The target was cell division protein ZapA from Bacteria division TA06, possibly a single domain of it: MEAGGRKSTSVQIFGNVYQIRGDVKPEYMLEVARYVDEKMRDIGSRQASASTTKLAILVALHVTDELFRERSGKERLIESANSRIDRLAARLREARS

The starting antibody Fv comprised a heavy chain (HC) and a light chain (LC), each numbered sequentially: VH: QVQLQQSGPGLVKPSGTLSLTCAVSGASISYHRPLSWVRQSPGRGLEWIGGISSHGRPYYSPSLKSRVTMSVDQPKNQFSLHLTSVTAADTAVYYCARRKVGLDYWGQGTLVTVSS VL: DIQLTQSPSSLSVSVGDRVTITCRASQARTLYLAWYQQKPGKAPKLLLYAVSYLHSGVPSRFSGSGSGTDFTLTISSLQPEDFATYYCQHDSSISFFGGGTKVEIK

In silico complex, binder last:
Amino acid sequence: MEAGGRKSTSVQIFGNVYQIRGDVKPEYMLEVARYVDEKMRDIGSRQASASTTKLAILVALHVTDELFRERSGKERLIESANSRIDRLAARLREARS
Amino acid sequence: QVQLQQSGPGLVKPSGTLSLTCAVSGASISYHRPLSWVRQSPGRGLEWIGGISSHGRPYYSPSLKSRVTMSVDQPKNQFSLHLTSVTAADTAVYYCARRKVGLDYWGQGTLVTVSS
Amino acid sequence: DIQLTQSPSSLSVSVGDRVTITCRASQARTLYLAWYQQKPGKAPKLLLYAVSYLHSGVPSRFSGSGSGTDFTLTISSLQPEDFATYYCQHDSSISFFGGGTKVEIK
């Protein structure tokens, strides 16, 4: 009956319990679920008449914005580190000439 | 490895302000890992004082919210507690703690005594 | 506000005993109920989260159950290192601890 491989974790998001299947530890799944739950509650406290669907869409937009900002930050950090490495390499080549 | 290191004065005069700082090392303070302050009076149980949620919003215990503020200084990677108008009833060991799925990282604790 | 009532407030028990501690919430608001162990002079240690999940490194003799307003922590066979005070926590935007249960040697 039970196939190996995938785990199911019970999470509570905005008052509802869901079974989430995935190949990750329950600890991680619960951490992600609590993040979403708290964001929905925060937005819902400011928009009391919003439907659960609208709140979920707003959360998806906010999380996507957070993701894009994190990606841009990593790209800038990598670019800065590579530029410093390139300057060091040029100085080493010049010293050997 | 994540560590929470507390600092601040251990003696505060009545009617003064209790101020503690929790320095986080081994990870950046971030929205998805909420931070809390918890205290324990001598020989008593744990009392949640408040925290900063996953999204940077402060939440405070209803019994203390008129006297408490908390803040995060992200550049310094520090989390602070301020409790005003203290009395002897505020004498306790104060802990900062980080939530992953529960409060899984705790500071070393700071005994704060409210006395003349 | 949620109130958490732990019972009993203390237990006198022997090594090998099965120990059951209860935590009753005034409202059924979340499944994010955690349990902590605290020894004198030390910070609390997370045992279980989300009612029944064991935190990393916690022995399997610890288990949690419950739903709605009634939750239990069970130690299937008490060991000498398990003499401590145990707290439940309802962990939401505003959090609350139970009053604690001291487990002592008989």

All structures were computed, and every binding effect is a prediction rather than a measurement.

When HC V101N and LC T30S were modeled, the complex was about as stable as before, so the starting design remained the baseline. In CDR-H3, HC Val101 had rested against ZapA Glu27 and hydrogen-bonded through its backbone to ZapA Arg34, whereas asparagine bonded to the Glu27 backbone. In CDR-L1, LC Ser30 lost the threonine's hydrogen bond to ZapA Gln12.

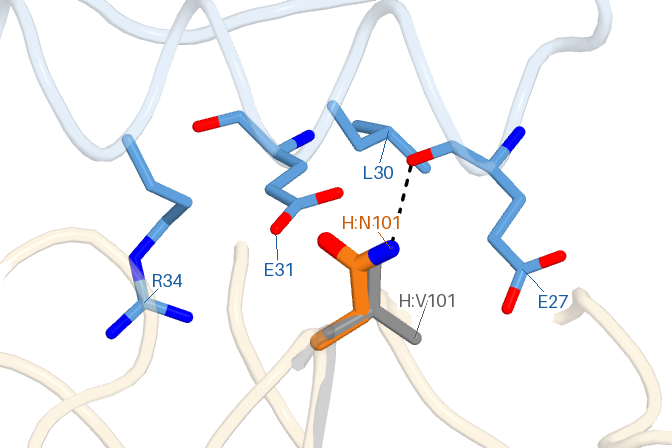
HC V101N is shown near ZapA Glu27, Leu30, Glu31 and Arg34, with the old side chain gray, the new one orange and target residues blue. These views use one predicted model apiece and draw its polar contacts as dashes; the text goes by what most predictions agree on, which may be fewer bonds.

As far as predicted binding went, HC Y31R with LC S92D was beneficial, and both mutations entered the baseline. In CDR-L3, LC Ser92 had only grazed ZapA Arg34. Aspartate formed a salt bridge with ZapA Arg41, despite the target's nearby Asp37, and LC Ser93 gained a hydrogen bond to the same arginine. In CDR-H1, HC Arg31 brushed ZapA Tyr35 and Glu66, where tyrosine had made no lasting contact. Engaging Arg41 was a plausible source of the gain, although neither mutation was tested alone.

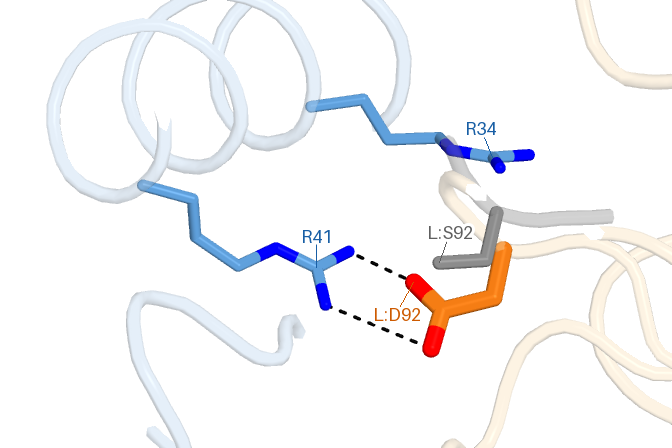
LC S92D is shown with ZapA Arg34 and Arg41.

The takeaway for HC S53N with LC S93Q was that modeled binding improved, and this pair was also carried forward. In CDR-H2, HC Ser53 had scarcely reached ZapA Glu38, while asparagine lay against it and hydrogen-bonded to ZapA Asp42. LC Gln93 kept the bond to ZapA Arg41, added one to Asp42 and packed against Glu38 and Arg41. HC Tyr59 also gained a bond to ZapA Asp42, and HC Arg57 one to its backbone. The longer amides appeared to reach polar groups on this helix that the serines could not.

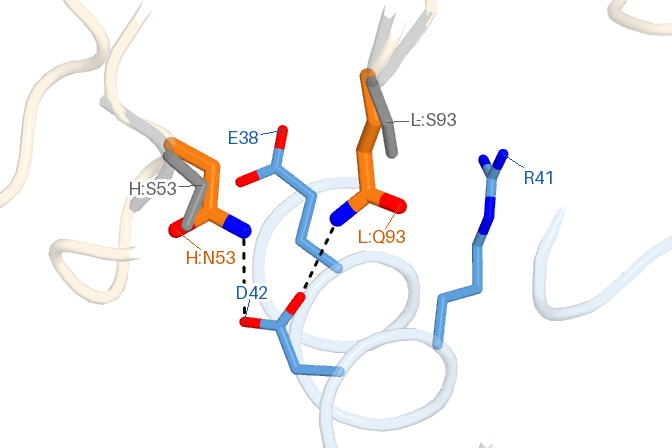
HC S53N and LC S93Q are shown with ZapA Glu38, Arg41 and Asp42.

The binder bearing HC S54H and H55N was predicted to hold the target less well than the baseline and was dropped. In CDR-H2, His54 kept the serine's contacts with ZapA Tyr35 and Glu38. HC His55 had lain against ZapA Tyr35, Glu38 and Lys39, but asparagine left Tyr35 and bonded to Lys39, Asp42 and the Glu38 backbone. These bonds may not have repaid the lost packing, though a cost from HC His54 could not be excluded.

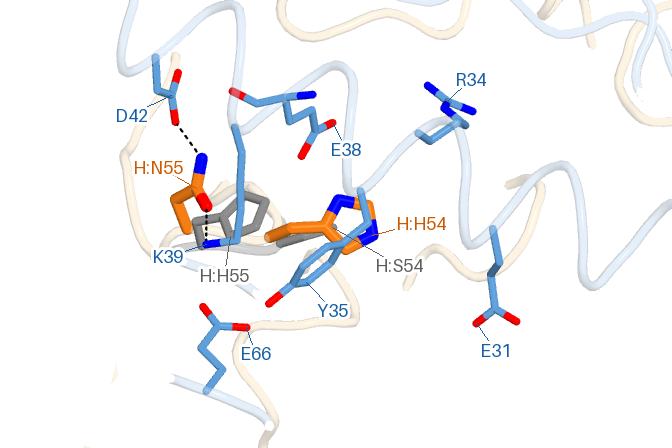
HC S54H and H55N are shown with ZapA residues including Tyr35, Glu38, Lys39 and Asp42.

For the variant with HC S54Y and K100R, the modeled interface bound about as well, leaving the baseline unchanged. HC Tyr54 spread across ZapA Glu31, Arg34 and Tyr35 but lacked the serine's side-chain bond to Glu38. In CDR-H3, Arg100 retained the lysine's packing against ZapA Glu31 and added salt bridges to Glu27 and Glu31. Gains and losses may have canceled.

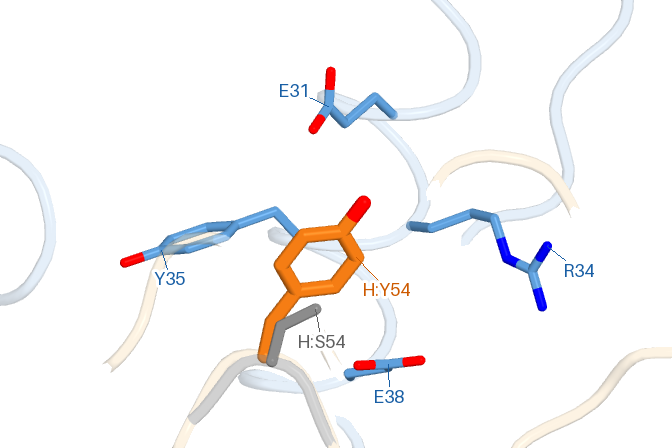
HC S54Y is shown with ZapA Glu31, Arg34, Tyr35 and Glu38.

Following LC L31H and Y32G, the binder was expected to bind about as tightly as the baseline, which was retained. LC Leu31 had covered ZapA strand residues Ser10, Val11, Gln12 and Val17, of which histidine kept only Gln12. Glycine gave up the contacts of LC Tyr32 with ZapA Gln12, Leu30 and Arg34. The contacts did not explain why such losses were tolerated.

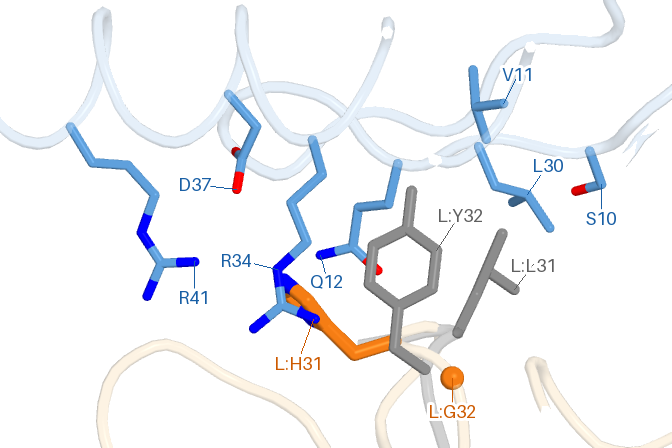
LC L31H and Y32G are shown with ZapA residues including Ser10, Val11, Gln12, Leu30 and Arg34.

When LC L31I and D91Y were modeled, the stability of the complex was essentially unaffected, and neither was kept. Isoleucine preserved the leucine's strand contacts except that with ZapA Val17. In CDR-L3, Tyr91 leaned on ZapA Arg34 in place of the aspartate's salt bridge and backbone hydrogen bond. Aromatic rings can pack favorably against arginine, which may have compensated.

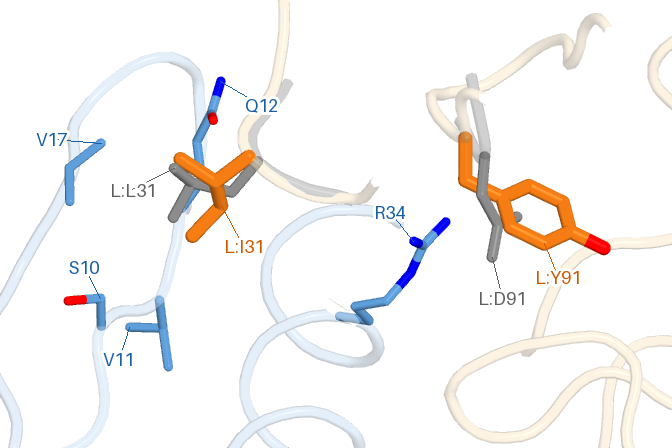
LC L31I and D91Y are shown with ZapA Ser10, Val11, Gln12, Val17 and Arg34.

In terms of predicted binding, HC R57D with R99D was detrimental and was discarded. HC Arg57 had packed against ZapA Asp42 and bonded to its backbone and to Ser45, whereas aspartate set a negative charge beside Asp42. HC Asn53 and Tyr59 also lost their bonds to that residue. In CDR-H3, Asp99 exchanged the arginine's salt bridge to ZapA Glu38 for one to Arg34, and HC Arg33 lost its bridge to ZapA Glu31. Repulsion from the helix's acidic residues was a likely cause, but the two charge reversals were not separated.

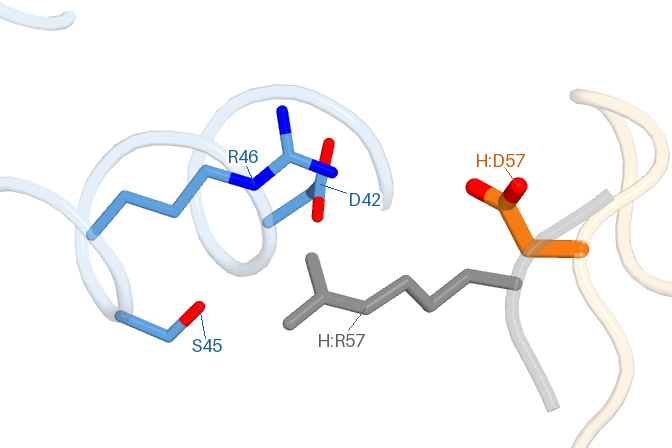
HC R57D is shown with ZapA Asp42, Ser45 and Arg46.

The finding for LC L31W with Y53M was that computed binding held roughly steady, so the baseline stood. Tryptophan touched ZapA Gln12 and Val17 but lost the leucine's contacts with Ser10 and Val11 and its backbone bond to Gln12. In CDR-L2, methionine kept the tyrosine's contact with ZapA Pro26 but not with Leu30. This part of the interface again seemed tolerant of reduced packing.

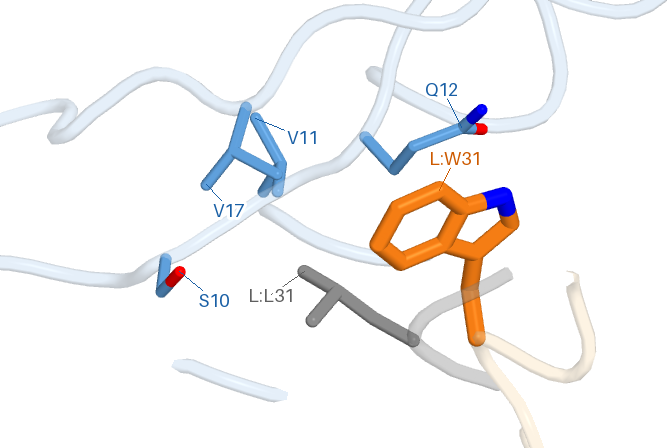
LC L31W is shown with ZapA Ser10, Val11, Gln12 and Val17.

The binder carrying HC H55E and LC R29K was predicted to adhere less well than the baseline and was set aside. HC Glu55 formed a salt bridge with ZapA Lys39, but it gave up the histidine's contacts with Tyr35 and Glu38 and sat close to Asp42. HC Asn53 and Arg57 both lost hydrogen bonds to that aspartate. Because LC Lys29 preserved the arginine's backbone bond to ZapA Gln12, the added negative charge near Asp42 was the likelier cause.

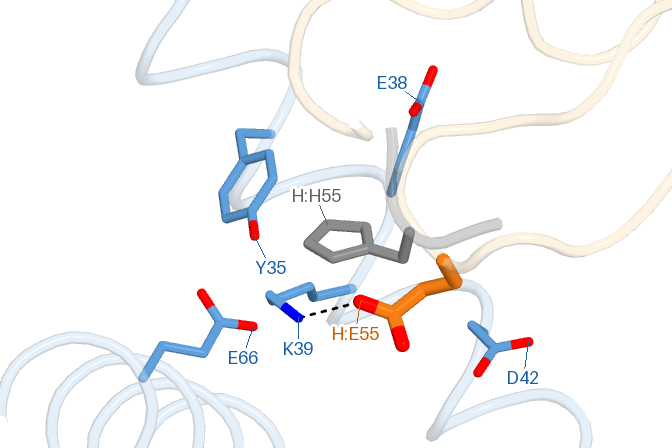
HC H55E is shown with ZapA Tyr35, Glu38, Lys39, Asp42 and Glu66.

For the variant with HC S54A and R57N, the modeled interface bound much as before, and the baseline was kept. HC Ala54 lost the serine's hydroxyl bond to ZapA Glu38 but retained the backbone bond and the packing against Tyr35. HC Asn57 no longer reached ZapA Ser45, yet still touched and hydrogen-bonded to Asp42. A positive charge thus seemed unnecessary at HC position 57, where a neutral donor could also serve.

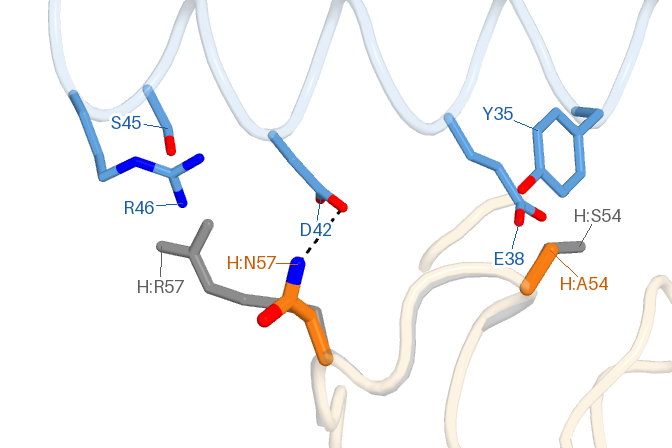
HC S54A and R57N are shown with ZapA Tyr35, Glu38, Asp42, Ser45 and Arg46.

After HC H55Q and LC T30R, the binder was expected to bind about as tightly as the baseline and did not replace it. HC Gln55 lost the histidine's hold on ZapA Tyr35 but lay along Glu38, Lys39 and Asp42, bonding to Lys39. LC Arg30 packed against ZapA Gln12, which threonine only skimmed in this baseline. HC Asn53, Arg57 and Tyr59 lost their bonds to ZapA Asp42. Unless LC Arg30 compensated, lost Tyr35 contacts or Asp42 bonds alone could not explain the earlier declines involving HC position 55.

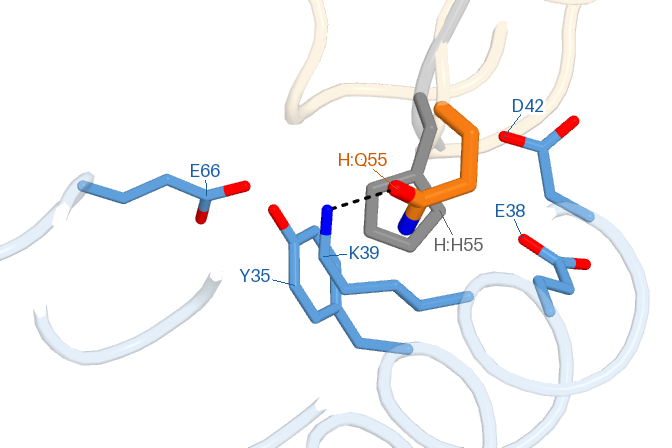
HC H55Q is shown with ZapA Tyr35, Glu38, Lys39, Asp42 and Glu66.

When LC D92Y and Q93S were modeled, the complex was about equally stable, and the baseline was unchanged. LC Tyr92 replaced the salt bridge to ZapA Arg41 with packing, while LC Ser93 kept only the hydrogen bond to that arginine. Neither the aspartate nor the glutamine therefore appeared indispensable, perhaps because Arg41 remained engaged.

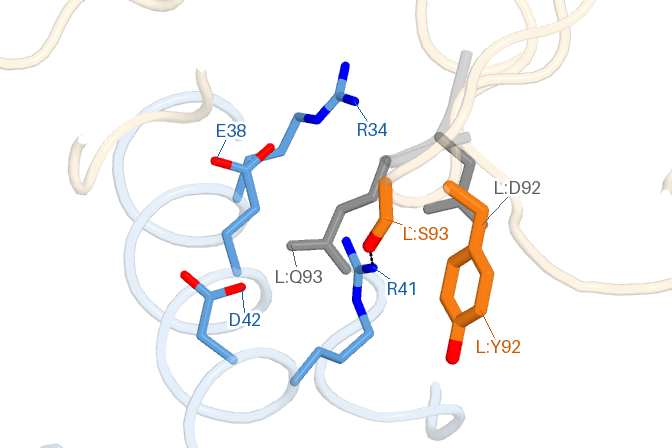
LC D92Y and Q93S are shown with ZapA Arg34, Glu38, Arg41 and Asp42.

As for predicted binding, HC N53W with LC Y32M was detrimental and was not adopted. HC Trp53 still lay against ZapA Glu38 but lacked the asparagine's bond to Asp42, and nearby HC His55 lost contact with ZapA Tyr35 and Lys39. LC Met32 kept the tyrosine's contact with ZapA Arg34 but not those with Gln12 and Leu30. Since a variant with glycine at LC position 32 had been tolerated, disturbance of CDR-H2 by the bulky tryptophan was the more plausible explanation.

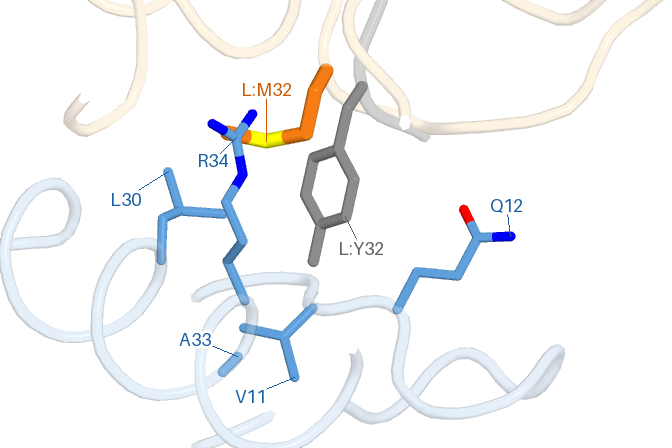
LC Y32M is shown with ZapA Val11, Gln12, Leu30, Ala33 and Arg34.

The takeaway for LC R29Y with T30S was that modeled binding stayed about level, and neither was retained. LC Tyr29 lost the arginine's backbone bond to ZapA Gln12 and only grazed Val17. LC Ser30, like threonine, made marginal contact with ZapA Gln12. These CDR-L1 side chains appeared to contribute little.

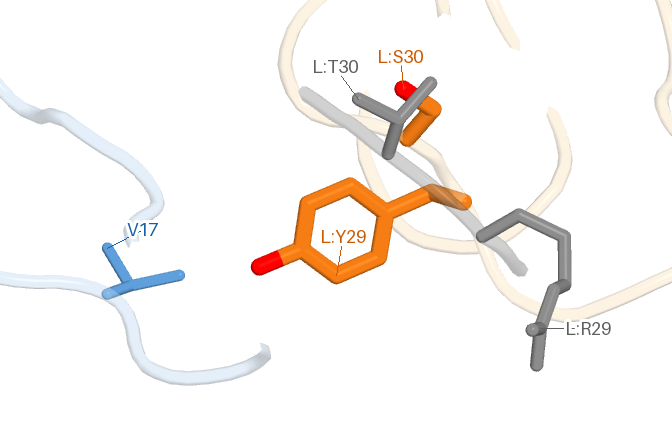
LC R29Y and T30S are shown with ZapA Val17, with the old binder superimposed on the new pose.

The best design carried HC Y31R and S53N with LC S92D and S93Q. It was predicted to bind better than the starting Fv, with moderate confidence in the modeled interface.

Its sequence was: VH: QVQLQQSGPGLVKPSGTLSLTCAVSGASISRHRPLSWVRQSPGRGLEWIGGINSHGRPYYSPSLKSRVTMSVDQPKNQFSLHLTSVTAADTAVYYCARRKVGLDYWGQGTLVTVSS VL: DIQLTQSPSSLSVSVGDRVTITCRASQARTLYLAWYQQKPGKAPKLLLYAVSYLHSGVPSRFSGSGSGTDFTLTISSLQPEDFATYYCQHDDQISFFGGGTKVEIK

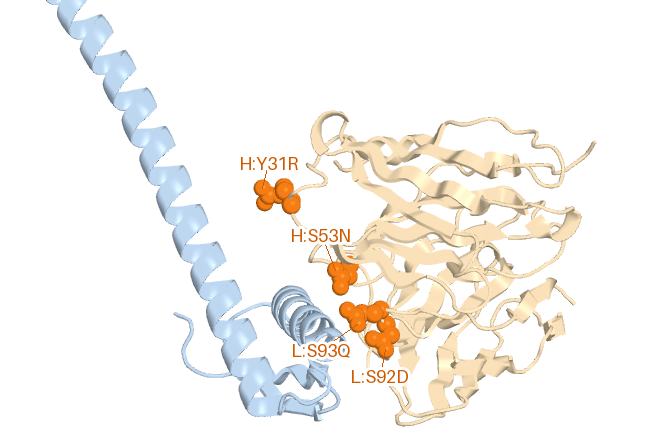
The final complex is shown with ZapA pale blue, the binder pale orange and side chains that differ from the start as orange spheres.

Overall, the predictions favored a binder that met the ZapA helix around Glu38, Arg41 and Asp42 with complementary polar groups from CDR-H2 and CDR-L3. Because mutations came in pairs, preferences at single positions remained inferences. The favored arrangement had amides at HC 53 and LC 93 and aspartate at LC 92, although LC Tyr92 with Ser93 served about equally. Histidine or glutamine suited HC 55, and a hydrogen-bond donor such as arginine or asparagine suited HC 57. HC Arg99 and LC Asp91 supplied opposite charges to ZapA Glu38 and Arg34, respectively, though tyrosine was tolerated at LC 91. CDR-L1, facing the target's strands, accepted varied side chains without predicted gain. The predictions argued against acidic residues at HC 55 or 57, beside ZapA Asp42, and against a bulky aromatic at HC 53. They also disfavored the pairing of HC His54 with Asn55, and possibly charge reversal at HC 99.